# Fitting a two-helix minibinder to a pseudouridine synthase

How does a small helical protein grip a surface made mostly of loops, where charged side chains and exposed backbone lie among small nonpolar patches? That is the problem posed by this site on a pseudouridine synthase from Bacillota.

Target sequence: MQRLDKILSEAGVASRKELKSLIRAGRVTVDGAVVREEAKKFDEAACTIAVDGAAVEKYRKVLLMLHKPAGYVTSTDDPRDRTVMELIPERYRKFGVTPVGRLDKETEGLLLLTNDGDLAHRILSPRSGVWKTYYAEHEGTASAEDCAAFEAGLTLGDGTKCLPARLEPQGHGKSLIHVQEGKYHQVRRMMAARGMPVTYLKRIAEGGLTLGGLEKGAVAELDVV

Starting binder: RSMAEYFFEEFMEAFEDFLHQLKFIAKGNYTDEDLQLLKDMYEYFLEQLKEFLRAARRELRRR

The predicted pose of the binder on its target:
Amino acid sequence: MQRLDKILSEAGVASRKELKSLIRAGRVTVDGAVVREEAKKFDEAACTIAVDGAAVEKYRKVLLMLHKPAGYVTSTDDPRDRTVMELIPERYRKFGVTPVGRLDKETEGLLLLTNDGDLAHRILSPRSGVWKTYYAEHEGTASAEDCAAFEAGLTLGDGTKCLPARLEPQGHGKSLIHVQEGKYHQVRRMMAARGMPVTYLKRIAEGGLTLGGLEKGAVAELDVV
Amino acid sequence: RSMAEYFFEEFMEAFEDFLHQLKFIAKGNYTDEDLQLLKDMYEYFLEQLKEFLRAARRELRRR
């Protein structure tokens, strides 16, 4: 049982101050009946609430997958650049979803968002060792020696030692790259260290989740694992 | 565990990358590209710290 004003506040309808006025003005119905008492309690799982006749989707924990386009920063707010939040439907933004796992501005692909901290830690913890798969277009063509170097664990120009990774050539200038960590610009730096600078990068899988057929810029809600 | 705690871990990873690069440059055998990478890593871990602070503030408001 929960107060009407708290149910509406958590659903992102308005601030608690504004909700008192809105409710007392008779603009809220619960199961079709006007309720003017902001403190009245309801079973939020069992009731249907509307504001000005429009049904309210109650707060819930969600996991979203976005096919992130290039040109958007992975942030909740940025003074200079467009953020991935512009691509998230308002109903989910009202629930306070944020990106988990980051893609660089010019990197395309699988980006997850959630408002569930336990889920974020379980699936996407930075130290979880979750494998990620990238599709890259790049200069040059990957050789067997390049693949062996990835499996052995590359040392980058600044002495950074990478964990074992996997490089799968996909023809001229194209490769799949599998990494189990997320160091700063790691895939780009690894490919550059082998003389194959990346010109296009797309994350296509992370932790058993795949991008599948999700179109660029589109969002899908995932079932919680 | 909370979203703030999650973003703290993201910040720590980014900060460790920055510290590694900073130590590398301090040894004196670096290029202009290495300096640019350091600057980029600095800006990157600051963004993670901002996300942590935003998450922490959201949690306070929900109490």

All structures and changes in binding described here are computed, not measured. Edits are made to the 63-residue binder, and the parent is the best design so far.

## The threonine-bearing loops

What happens with Arg1Lys, Met3Ser, Glu16Ser and Glu51Tyr together? On the target, the original residues respectively hydrogen-bond to Asp118 and His121, nestle around Thr114 and Ala120, pair with Arg127, and hydrogen-bond to Ser75 and Thr76.

The combination is expected to reduce affinity greatly. No reliable binding pose emerges, so the loss cannot be traced to any one contact.

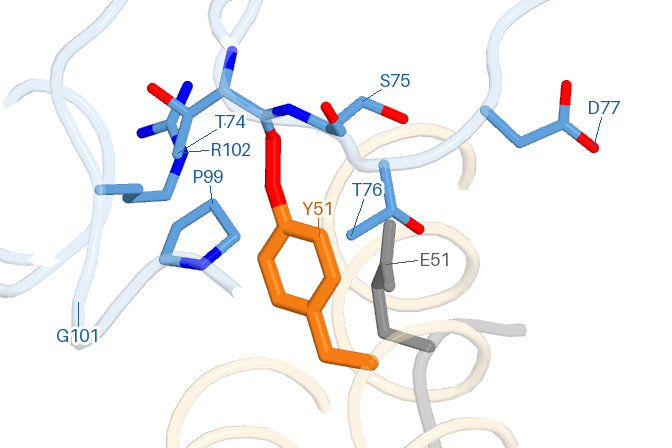
Glu51Tyr beside target Ser75, Thr76 and Arg102, with the old side chain gray, the new one orange and target residues blue. Here and below, any dashes link polar atoms that lie close in one sampled model; the discussion ignores those that don't recur across predictions.

What does Phe7Lys do where the binder's ring rests against target Thr98?

This edit is expected to enhance affinity, and the design becomes the parent. Lysine still lies against Thr98 but also hydrogen-bonds to it and to the target's Pro99 backbone. A long side chain ending in a donor probably suits this polar edge better than a ring that has none.

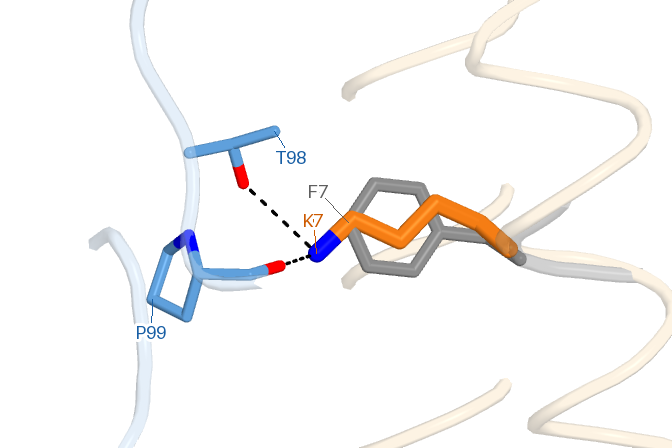
Phe7Lys with target Thr98 and Pro99.

How does Glu47Ser fare, given that the glutamate sits near the like charge of target Asp78?

Predicted affinity is essentially unchanged, and the parent stays. Serine only grazes target Ser75, and binder contacts with target Arg102 and Asp77 lapse. Any relief from repulsion may be small or offset.

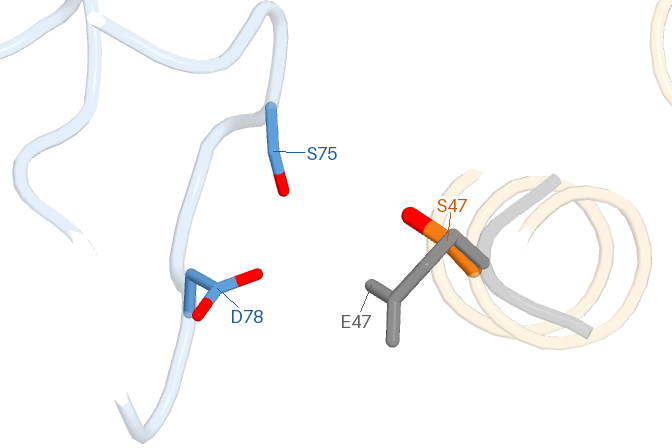
Glu47Ser with target Ser75 and Asp78.

## Around target Asp158 and Tyr184

What follows from His20Tyr, Gln21Ala, Tyr44Trp and Arg54Lys? In the parent, His20 hydrogen-bonds to target Asp158 and Thr160, while Gln21 touches that same aspartate. Binder Tyr44 meets target Arg102 and Tyr184, and Arg54 bonds to the target's Asp77 backbone.

Affinity is expected to fall. The new Tyr20 bonds to the target's Gly159 backbone, Ala21 hardly reaches Asp158, Trp44 loses Arg102, and Lys54 turns to target Thr76. Lost hydrogen bonds, including some from binder Tyr6 and Glu9, may contribute.

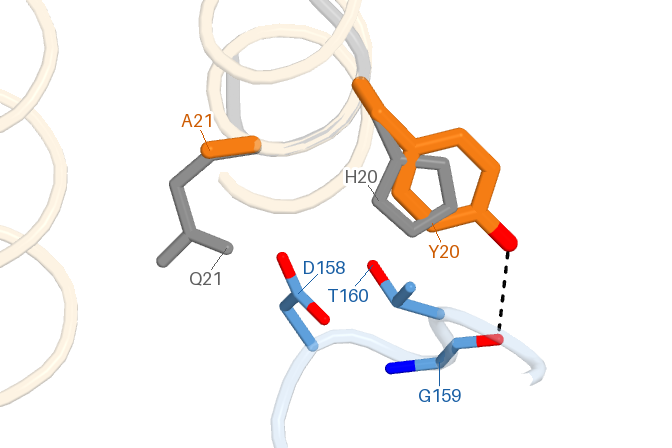
His20Tyr and Gln21Ala with target Asp158, Gly159 and Thr160.

What about Glu10Pro, Phe24Trp, Leu37Ala and Glu47Thr? The parent's Glu10 bonds to the target's Gly101 backbone, Phe24 and Leu37 lean on target Asp158 and Tyr184 respectively, and Glu47 lies near target Asp78.

These edits are expected to reduce affinity. Trp24 and Ala37 keep their partners and Thr47 skims the surface, but Pro10 makes no lasting contact, and binder Asp17 and Tyr44 let go of Tyr184. Proline could disturb the first helix, although its effect is not isolated.

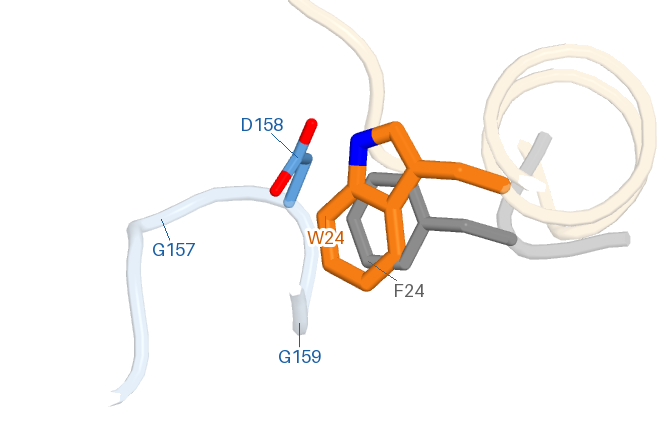
Phe24Trp with target Gly157, Asp158 and Gly159.

## The target's His121 patch and nearby arginines

How do Tyr6Phe, Met12Gln, Glu47Ser and Gln48Asn work together? Binder Tyr6 sits among target Val100, Ala120, His121, Leu124 and Pro126 and hydrogen-bonds to nearby backbone. Met12 has no regular partner, Glu47 neighbors target Asp78, and Gln48 rests on target Arg102.

Enhanced affinity is expected, and all four edits pass into the new parent. Phe6 fills the same patch without the hydroxyl's bonds, Gln12 hydrogen-bonds to target Arg127, and Ser47 and Asn48 both bond to Arg102. Offering acceptors to these arginines plausibly helps, but no single edit can take the credit.

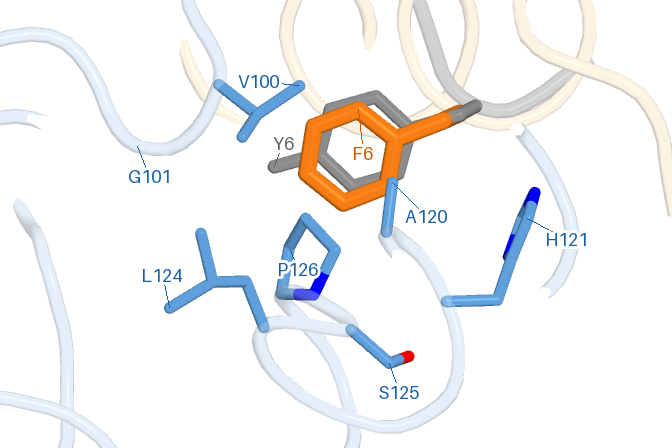
Tyr6Phe among target Val100, Ala120, His121, Leu124 and Pro126.

What comes of Glu5Trp, Glu13Asp, Asn48Asp and Glu51Pro? The parent's Glu5 and Glu13 touch target His121 and Pro126 respectively, Asn48 bonds to target Arg102, and Glu51 bonds to target Ser75 and Thr76.

The set is expected to reduce affinity. Asp13 and Asp48 form salt bridges with target Arg127 and Arg102, yet Trp5 and Pro51 make only glancing contact. The new charge pairs apparently cannot make up for lost hydrogen bonds and a proline within the second helix.

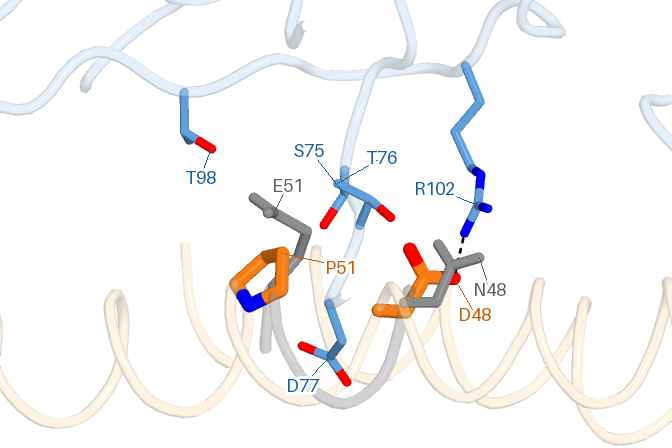
Glu51Pro and Asn48Asp with target Ser75, Thr76 and Arg102.

## From target Tyr184 to Ser75

What is the effect of Asp17Arg, Met41Ser, Ser47Trp and Arg54Lys? Binder Asp17 touches target Lys183 and bonds to the backbone of Tyr184, the residue against which binder Met41 lies. Ser47 and Arg54 bond to target Arg102 and Asp77 respectively.

A large reduction in affinity is expected. Arg17 pairs with target Asp158 but approaches the positive Arg189, and Ser41 loses contact. Trp47 trades a hydrogen bond for packing, while Lys54 pairs with Asp77. Repulsion and a looser hold on Tyr184 are plausible causes.

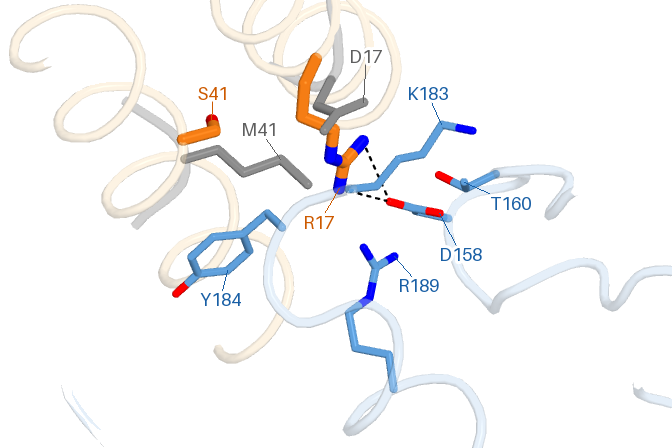
Asp17Arg and Met41Ser with target Asp158, Lys183, Tyr184 and Arg189.

What if Glu51Arg alone replaces the glutamate that hydrogen-bonds to target Ser75 and Thr76?

The reversal of charge is expected to reduce affinity sharply. The binder shifts to another pose, in which Arg51 has no stable partner. The loop's hydroxyls and backbone probably favor an acceptor, which arginine's side chain cannot supply.

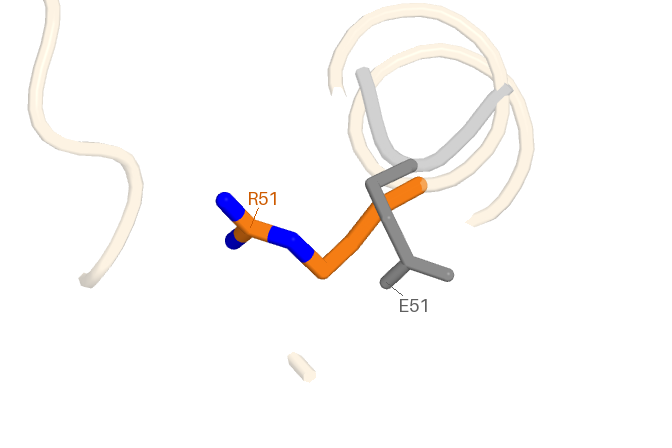
Glu51Arg, with the old binder laid onto the new pose.

## Along the binder's first helix

Where do Phe6Tyr, Glu9Leu, Glu16Asp and Phe24Tyr lead? The parent's Phe6 occupies the target's His121 patch, Glu9 lies on target Pro126, Glu16 brushes target Arg127, and Phe24 meets target Asp158.

Little change in affinity is expected, so the parent is kept. Tyr6 regains bonds to the target backbone at Gly101 and Leu124, Leu9 and Tyr24 retain their partners, and Asp16 has none. Barring effects that cancel, either ring seems acceptable at position 6.

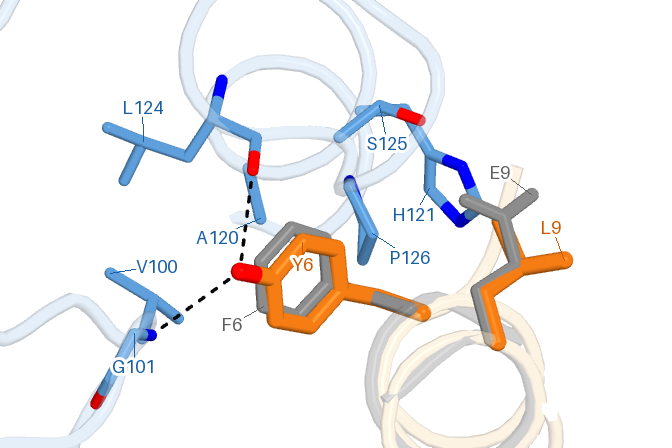
Phe6Tyr and Glu9Leu with target Gly101, His121, Leu124 and Pro126.

## Against target Tyr184

How does Met41Tyr fare where the methionine lies against target Tyr184?

It is expected to reduce affinity. Tyrosine keeps that contact and adds a hydrogen bond to target Arg189, but binder Asp17 loses target Lys183 and its bond to the Tyr184 backbone. The bulkier ring may unsettle its neighbors.

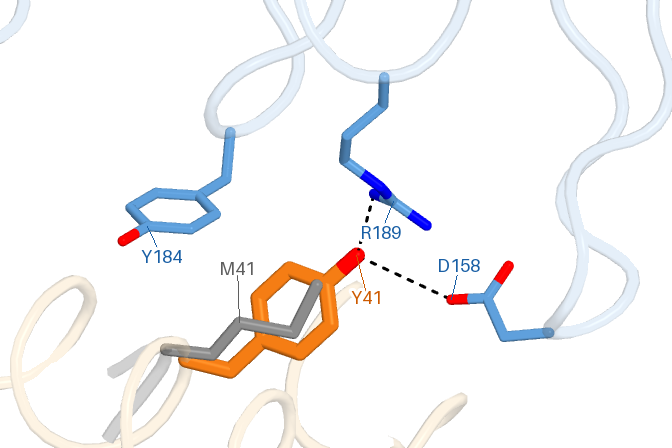
Met41Tyr with target Asp158, Tyr184 and Arg189.

And Met41Leu, at the same contact with target Tyr184?

Reduced affinity is again expected. Leucine still touches Tyr184, but binder Asp17 no longer rests against it or Lys183. Together, the two single edits suggest that flexible, unbranched methionine best shares this space with Asp17.

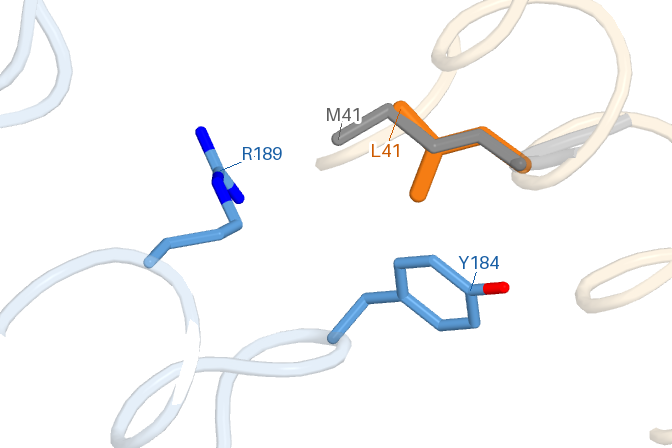
Met41Leu with target Tyr184 and Arg189.

## Around the rim of the interface

What does His20Tyr do by itself, where the parent's histidine lies along target Asp158, Gly159 and Thr160?

Predicted affinity drops steeply. The binder docks differently, with Tyr20 hydrogen-bonding to target Asp78. Both designs carrying this edit lose ground, which hints that the smaller histidine fits the Asp158 loop better.

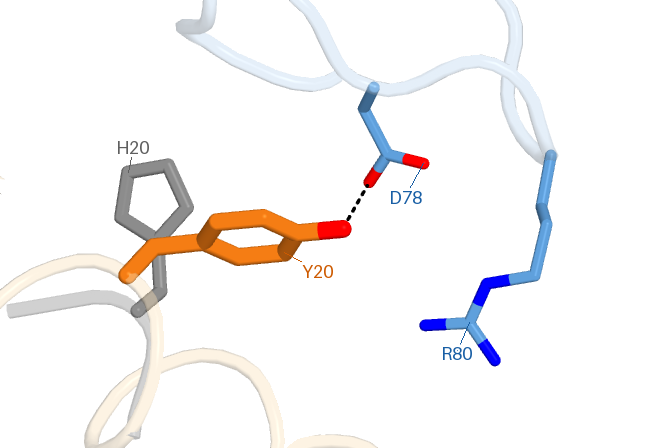
His20Tyr with target Asp78 and Arg80, the old binder laid onto the new pose.

What happens when Glu5Ser shortens the side chain resting on target His121?

This is expected to reduce affinity greatly. The pose changes, and Ser5 makes no consistent contact. Serine's shorter reach and weaker preference for helices may both matter, though the contacts alone do not explain so large an effect.

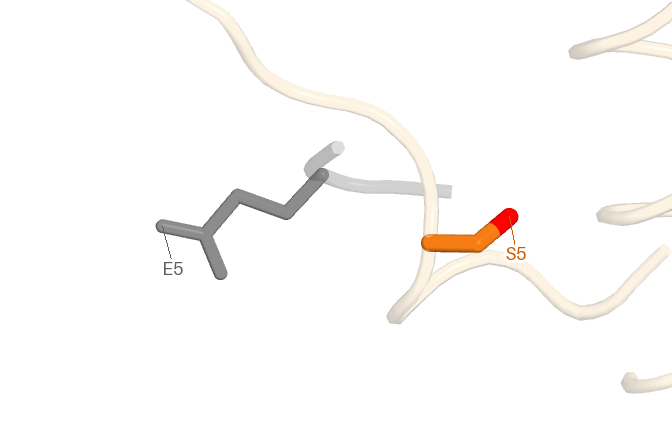
Glu5Ser, with the old binder superimposed on the new pose.

What about Phe45Ala, at a second-helix position with no lasting target contact?

Affinity is expected to stay about level, and the edit is not carried forward. Alanine makes no contact either. Elsewhere, binder Glu5 leaves target His121, Glu51 loses its bond to target Ser75, and Arg54 switches its hydrogen bond to target Thr76, so small rearrangements seem tolerable.

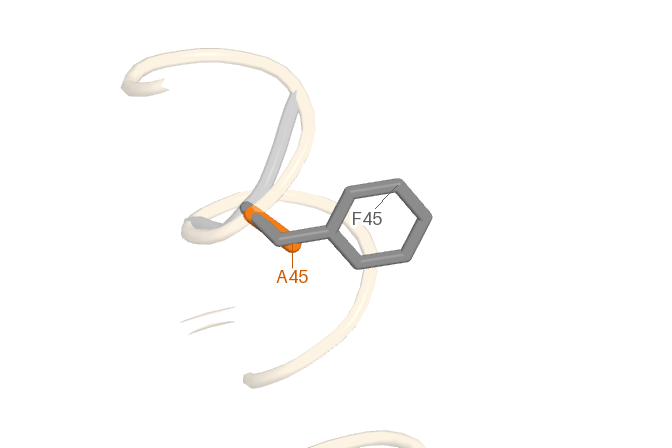
Phe45Ala on the binder.

How does Gln12Trp fare in place of the glutamine that hydrogen-bonds to target Arg127?

Much reduced affinity is expected. The binder adopts another pose, leaving Trp12 without a regular partner. The earlier methionine also lacked the hydrogen bond, so tryptophan's bulk may add to the cost of losing it.

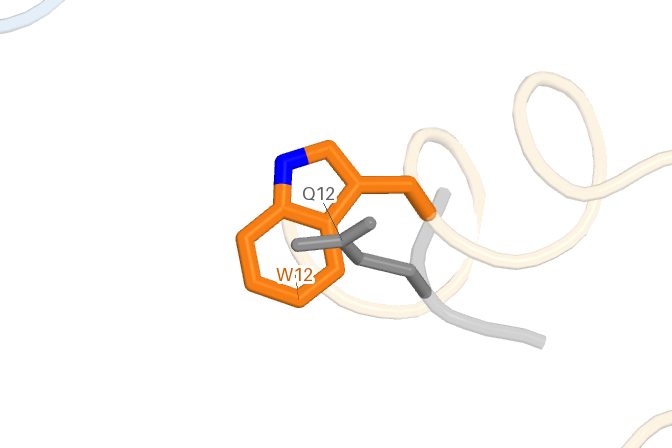
Gln12Trp, with the old binder overlaid on the new pose.

## The interface as a whole

The best design carries Tyr6Phe, Phe7Lys, Met12Gln, Glu47Ser and Gln48Asn. Together they are expected to enhance affinity greatly over the start, and the interface is predicted with confidence.

Final binder: RSMAEFKFEEFQEAFEDFLHQLKFIAKGNYTDEDLQLLKDMYEYFLSNLKEFLRAARRELRRR

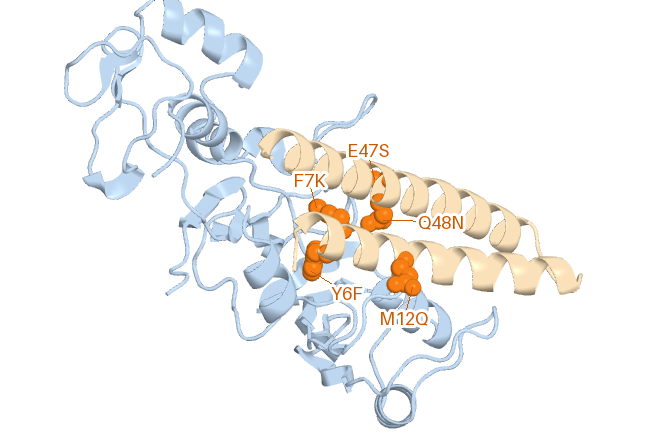
The final complex, with the target pale blue, the binder pale orange and side chains that differ from the start as orange spheres.

The predictions favor nonpolar binder side chains at two places: Met3 and an aromatic residue at 6 on the patch around target Val100, and Leu37, Met41 and Tyr44 around target Tyr184. Methionine is preferred at 41, with binder Asp17 free to reach the Tyr184 backbone.

Around these patches, they favor polar groups matched to the loops. Binder Lys7, the only gain isolated by a single edit, donates hydrogen bonds to target Thr98 and Pro99, while Glu51 accepts them from target Ser75 and Thr76. Neutral polar residues at 12, 47 and 48 suit the target's arginines, although their support comes from a combined design.

The predictions also favor keeping binder Glu5 and His20, and avoiding serine at 5, tryptophan at 12, tyrosine at 20 and arginine at 51. Less directly, they argue against prolines within the helices and a positive charge near target Arg189. An added hydrogen bond or salt bridge is no assurance of higher predicted affinity when existing contacts are lost along with it.